Student: The target is Thioesterase domain-containing protein: MSSKTSPAELKTRKRHDYRFFLEYRTRWNDNDMYDHMNNSVYNFLFDSIINAYLIDNCGLHPPTASQFGMCVHTHTDFFSSIAYPAVAELALRVNKLGRSSVTYETALFEKGVDEVKAVGEFVQVYVDRETNRPLKDGMAQTLRQELEKLIVVKPKL

The starting minibinder is: MEVELNEEEGFVMYRRKGRNGYRYMPFESLTPEQVEELKRRLRELLATGNYTEEEVDDVIFGR

Folding the sequences together gives this model.
Amino acid sequence: MSSKTSPAELKTRKRHDYRFFLEYRTRWNDNDMYDHMNNSVYNFLFDSIINAYLIDNCGLHPPTASQFGMCVHTHTDFFSSIAYPAVAELALRVNKLGRSSVTYETALFEKGVDEVKAVGEFVQVYVDRETNRPLKDGMAQTLRQELEKLIVVKPKL
Amino acid sequence: MEVELNEEEGFVMYRRKGRNGYRYMPFESLTPEQVEELKRRLRELLATGNYTEEEVDDVIFGR
């Protein structure tokens, strides 16, 4: 990606900007001592929706797959808080798909609330399990095809 | 499989049986021509009563 989407632009994300969703009922223990979801929990949830997609739709089971996504960068922008007992709606899209790399964008919405609560960026590089290095031909084609379904293309009229 | 075509809210989504995550395609990400073609193909497919997840994916994503 040649330039990074600003936090101000990310704050305007809507559910229609994403292509895969996972509902999560928050737990009492998700809250920190300030009565809001601990910042560390957001990355756990974002990692969870990414892996749910990969396992369920791309056939990538980490213990046995010949390739896996090695996370090389994450970033999270926090806009407003969520707390137990709210229900989180996790959302997923792909912003960039390279030969071996994927830039995911994740979001957390609160059920019943239009505004996005947080947006995450996760960069993974797909590597061979034995060498931990990218293969010459990049990620498997079936994986690429399923990740392409997460790319958001807006029509131009 | 659970498939929802919601014309009032303007989207299609589906969830695999026994899974919690769902795929989502809002109509506003499509041209009006693409929306009408998606509705036509999806209605035809669902009317067969015998379809696969891959067939639904092909309709929703246009490939």
């Amino acid at each position: 990606m040649s330039s990074k989407t600003s936090p101000a632009e990310l704050k305007t994300r809507k559910r229609h900007d994403y292509r895969f969703f996972l509902e999560y009922r928050t737990r009492w223990n998700d809250n920190d001592m300030y009565d809001h979801m601990n910042n560390s929990v957001y990355n756990f949830l974002f990692d969870s929706i990414i892996n749910a997609y990969l396992i369920d739709n791309c056939g990538l089971h980490p213990p046995t797959a010949s390739q896996f996504g090695m996370c090389v960068h994450t970033h999270t922008d926090f806009f407003s808080s969520i707390a137990y007992p709210a229900v989180a709606e996790l959302a997923l899209r792909v912003n960039k798909l390279g030969r071996s790399s994927v830039t995911y964008e994740t979001a957390l919405f609160e059920k019943g609330v239009d505004e996005v609560k947080a947006v995450g960026e996760f960069v993974q590089v797909y590597v061979d399990r034995e060498t931990n290095r990218p293969l010459k031909d990049g990620m498997a084609q079936t994986l690429r095809q399923e990740l392409e379904k997460l790319i958001v293309v807006k029509p131009k009229l | 499989m659970e498939v929802e075509l919601n014309e009032e809210e303007g989207f299609v989504m589906y969830r695999r049986k026994g899974r919690n995550g769902y795929r989502y395609m809002p109509f506003e990400s499509l041209t009006p021509e693409q929306v009408e073609e998606l509705k036509r193909r999806l209605r035809e497919l669902l009317a067969t009563g015998n379809y696969t997840e891959e067939e639904v994916d092909d309709v929703i994503f246009g490939r």

All structures and shifts in binding here are computed predictions, unconfirmed by experiment.

What does the binder change R19M do?

Tutor: This loop arginine rests against target D56 and forms a salt bridge with it. Methionine is predicted to destabilize the complex greatly. No reliable pose emerges, perhaps because a neutral side chain cannot replace the charge pairing.

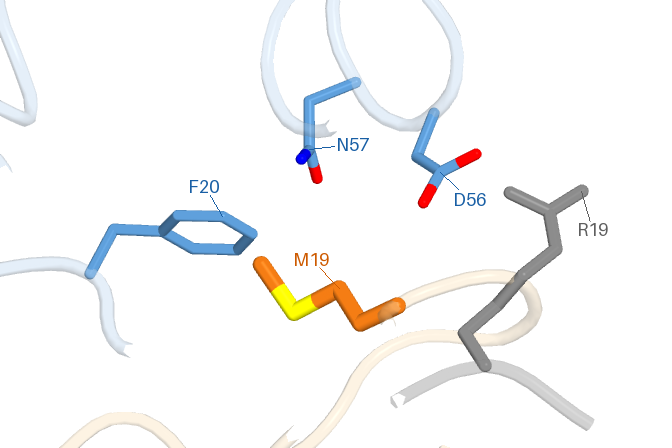
R19M on the earlier pose near target D56, with the old side chain gray, the new one orange and target residues blue. In every panel, a dashed line is a polar contact in that particular model; the text counts only contacts that most of the models share.

Student: What about Y22F with S29D?

Tutor: Binder Y22, on strand 3, pairs backbones with target F21 and leans on it, while binder loop residue S29 hydrogen-bonds to target R19. This mutant is a poorer predicted binder. Its placement is uncertain, and neither change can be singled out.

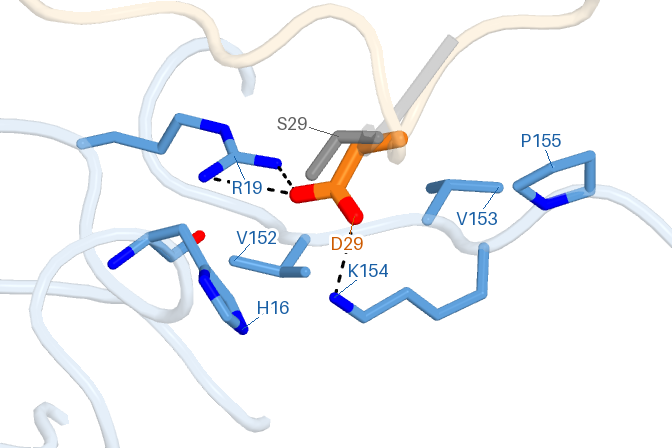
S29D near target H16 and R19.

Student: And R23Y?

Tutor: On strand 3, binder R23 touches and hydrogen-bonds to target Y53 and N57. It also forms a salt bridge with target E146, close to the target's positive K149. Tyrosine is expected to enhance affinity, making this the best design so far. It lies against target F20, Y53 and K149 and hydrogen-bonds to Y53, N57 and E146. The ring probably suits these aromatic neighbours while removing a repulsion.

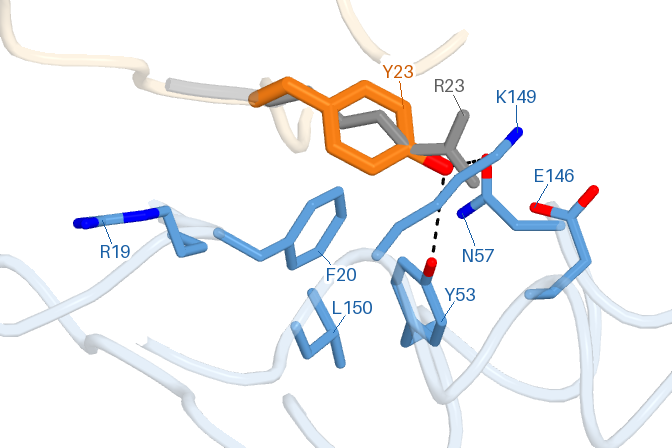
R23Y among target F20, Y53, N57, E146 and K149.

Student: What happens on adding M1P and G62N?

Tutor: Both binder positions are in loops without lasting target contact. The pair is expected to help and is kept. Neither new residue engages the target. Binder R19 trades its salt bridge for a hydrogen bond to target D56's backbone, and binder Y23 reaches target L150 but loses its bond to N57. These shifts offer no clear explanation.

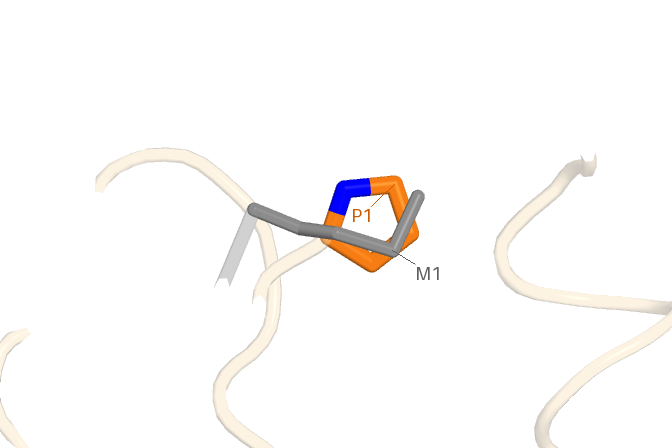
M1P, with no target residue close enough to draw.

Student: How about M13I with E44A?

Tutor: Binder M13, on strand 2, and E44, on helix 1, have no regular target partners. Predicted affinity is essentially unchanged, so the pair is dropped. Both positions stay out of contact, although binder N20 gains hydrogen bonds to target D56.

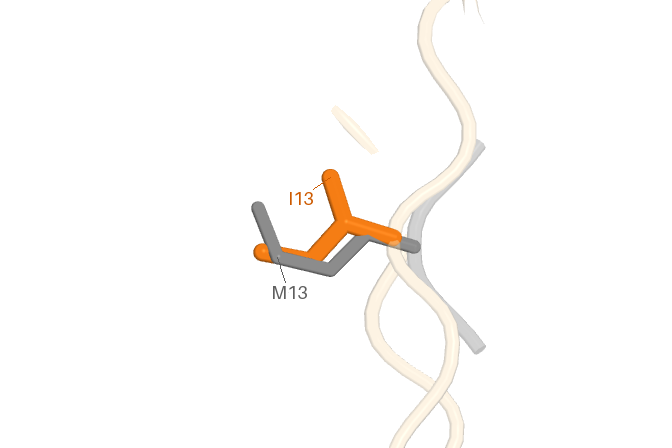
M13I, with no target residue nearby.

Student: What does Y22M do?

Tutor: Binder Y22 has both backbone pairing and packing with target F21. Methionine is expected to reduce affinity relative to the best design so far. The backbone bond survives but the packing goes, suggesting that the ring contributes.

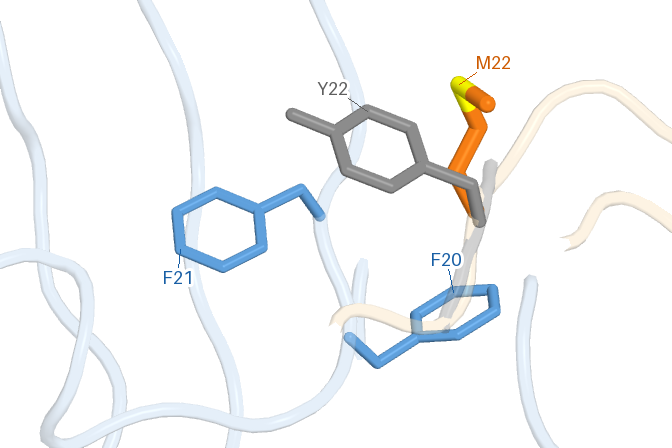
Y22M beside target F20 and F21.

Student: And G21R?

Tutor: This binder loop glycine only grazes target F20, F21 and L22. Arginine is expected to hurt badly. The mutant cannot be placed with confidence; possibly the site lacks room, or the loop needs glycine's backbone freedom.

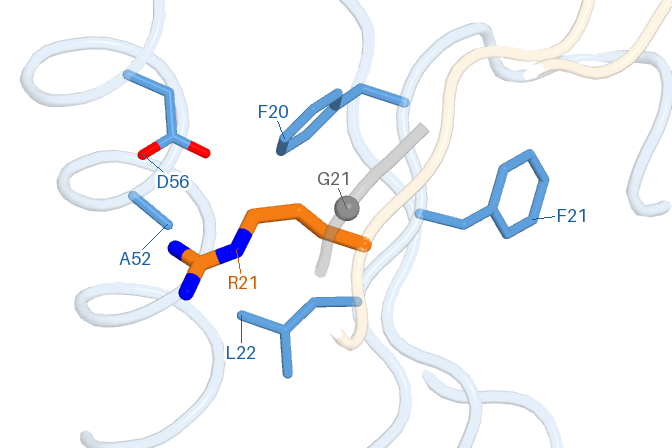
G21R near target F20, F21 and L22.

Student: Suppose P1M and Y23R restore those starting residues?

Tutor: Binder P1 has no lasting contact, while Y23 nestles against target F20, Y53, K149 and L150 and hydrogen-bonds to Y53 and E146. The reversal is predicted to destabilize the complex, so it is discarded. Arginine regains its salt bridge to target E146, but gives up F20 and L150 and again sits near positive K149. That fits a preference for a ring, though position 1 changes too.

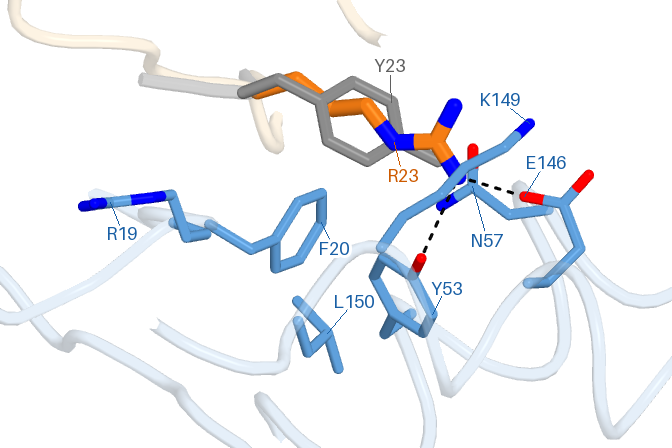
Y23R among target F20, Y53, E146 and K149.

Student: What of R16K, N20K and E53D together?

Tutor: Binder loop residue R16 hydrogen-bonds to target N57 and pairs with E146, near K149. Binder N20, also in a loop, brushes target L22, and binder E53 on helix 2 has no steady partner. The mutant is a better predicted binder and becomes the best design so far. Binder K16 keeps the bond to target N57 and loses both charge interactions, binder K20 skims target F21 and L22, and binder D53 stays out of contact. Binder R19 regains its salt bridge, and Y23 its bond to target N57, while some packing is lost. Less repulsion from target K149 may contribute, but no change is isolated.

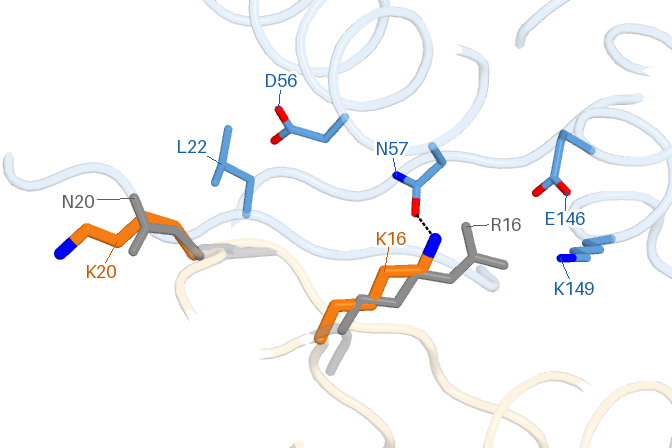
R16K and N20K near target L22, N57, E146 and K149.

Student: How do K20W and T31E fare?

Tutor: Binder K20 has only those glancing contacts, and T31, in a loop, rests on target P155. Together the changes are expected to reduce affinity. Tryptophan merely brushes target L22 and glutamate still meets P155, so the contacts leave the loss unexplained.

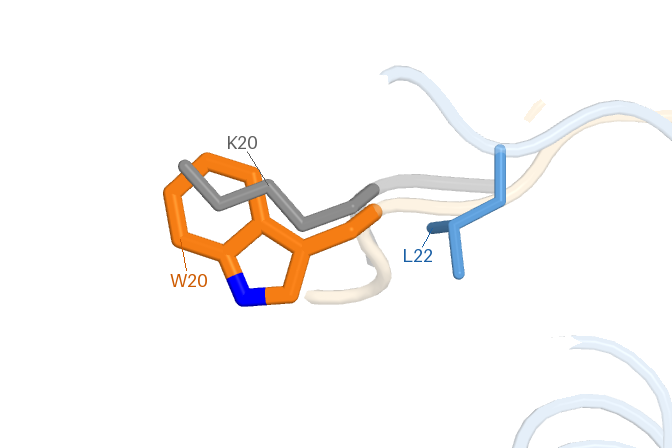
K20W beside target L22.

Student: And D57W?

Tutor: Binder D57, on helix 2, forms a salt bridge with target K149. Tryptophan makes a far poorer predicted binder. It lies against that lysine, while binder Y23 loses its contact there and the packing along strand 3 shifts. Bulk apparently cannot substitute for the negative charge.

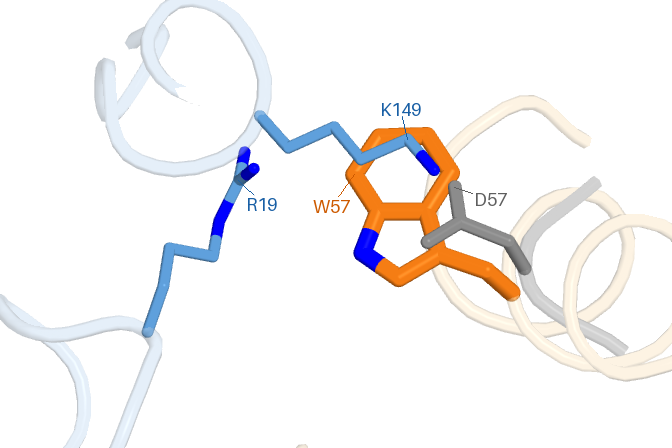
D57W near target R19 and K149, with the old binder laid onto the new pose.

Student: What does E9K do?

Tutor: Binder E9 is in a loop with no persistent target contact. Lysine is predicted to stabilize the complex and is carried forward. It makes no steady contact either, so the reason is unclear, though longer-range electrostatics could be involved.

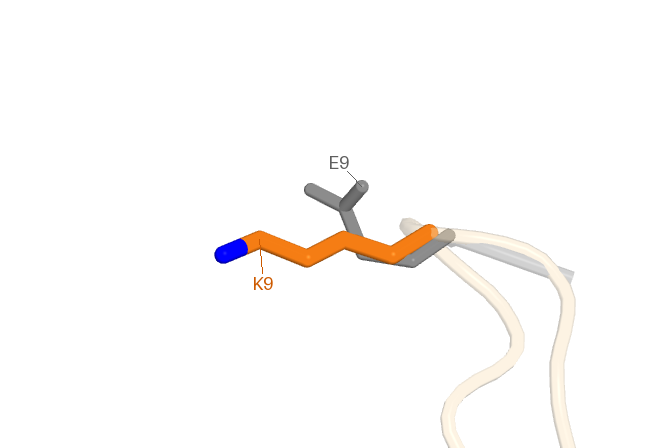
E9K, with no target residue within drawing range.

Student: What about R19H, Y23D and Y24E?

Tutor: Binder R19 rests on target D56, and binder Y23 covers target F20, Y53, K149 and L150. Binder Y24, on strand 3, touches target H16 and F21 and pairs backbones with target R19. A large drop in affinity is expected. No dependable pose remains, plausibly because two rings give way to acids, although the histidine may share the blame.

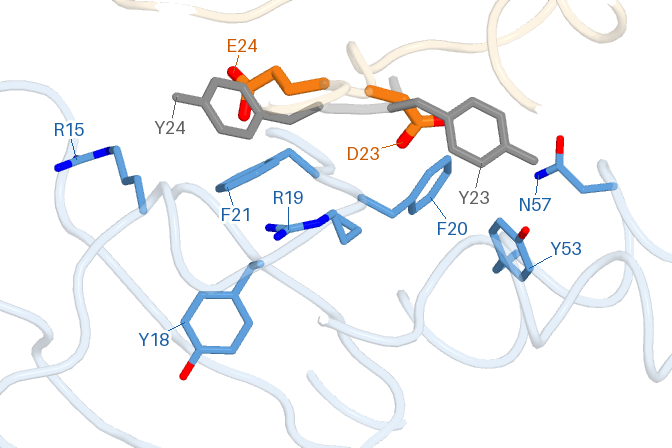
Y23D and Y24E on the earlier pose, near target R19, F20, F21 and Y53.

Student: And Y23F alone?

Tutor: Besides its packing, binder Y23 hydrogen-bonds to target Y53 and N57. Phenylalanine is expected to make little difference, so tyrosine stays. The new ring touches target F20, Y53, N57 and K149 without those bonds, suggesting that the ring matters more than the hydroxyl.

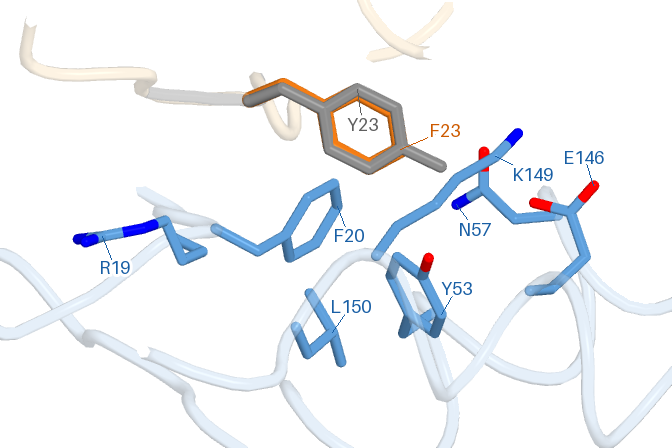
Y23F among target F20, Y53, N57 and K149.

Student: How does a mutant with R19H, Y22I and Y23E do?

Tutor: These binder residues meet target D56, F21 and the patch around Y53, respectively. Replacing them is predicted to destabilize the complex severely. Histidine still touches target D56, isoleucine keeps only the backbone bond to F21, and glutamate touches only F20. Lost aromatic packing is a likely cause, but the effects cannot be separated.

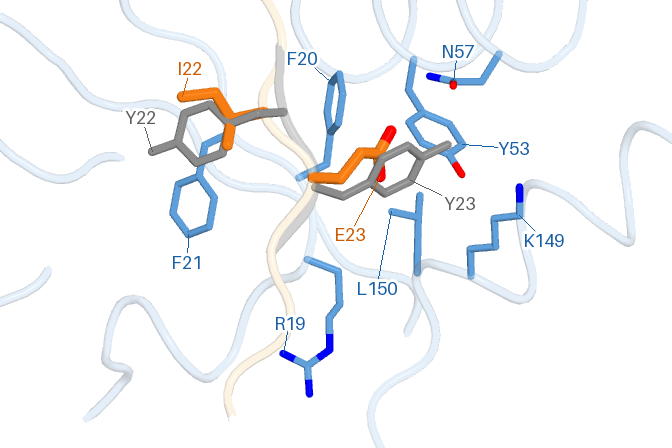
Y23E and Y22I near target F20, F21 and Y53.

Student: What about G21Y?

Tutor: Binder G21 lightly brushes target F20, F21 and L22. Tyrosine is expected to reduce affinity sharply, even though it presses against target F20, L22, A52 and D56 and hydrogen-bonds to D56. As with arginine, crowding or loop strain may be the cost of a large side chain here.

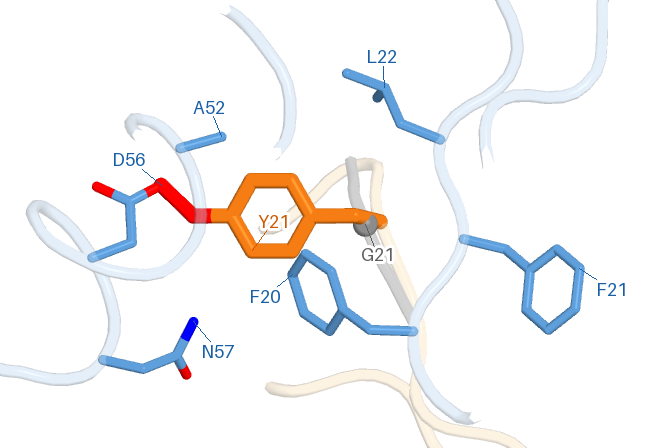
G21Y among target F20, L22, A52 and D56.

Student: Which design comes out best overall?

Tutor: The one carrying M1P, E9K, R16K, N20K, R23Y, E53D and G62N. It is a far better predicted binder than the start, with a confidently modelled interface: PEVELNEEKGFVMYRKKGRKGYYYMPFESLTPEQVEELKRRLRELLATGNYTDEEVDDVIFNR

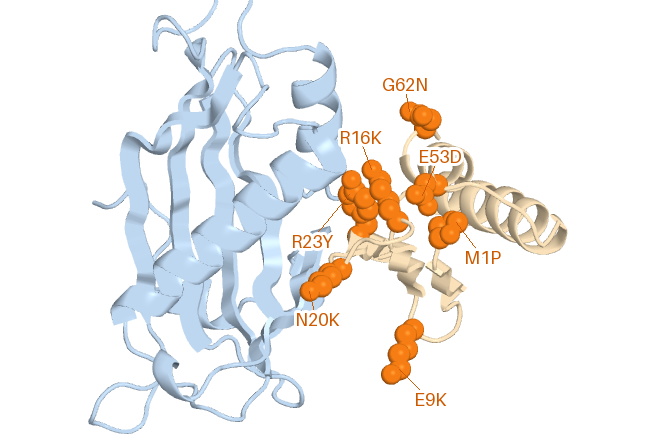
The whole final complex, with the target pale blue, the binder pale orange and side chains that differ from the start as orange spheres.

Student: So what does this target want from a binder?

Tutor: The predictions favor an aromatic strand at binder positions 22 to 24, pairing its backbone with target F21 and R19. Tyrosines at 22 and 24 cover target F21 and H16. At 23, tyrosine or phenylalanine suits the patch around target F20, Y53 and K149.

Around that strand, they favor binder glycine at 21, arginine at 19 against target D56, and aspartate at 57 opposite target K149. Binder K16, P26, E28, T31 and F61 add contacts whose individual worth is untested. Lysine at binder position 9 is favored without any steady contact.

The predictions argue against bulk at binder position 21 and against removing the charge at 19 or 57. They also disfavor losing the strand's rings, although acids there appear only alongside other changes. Extra contacts alone do not make a better predicted binder.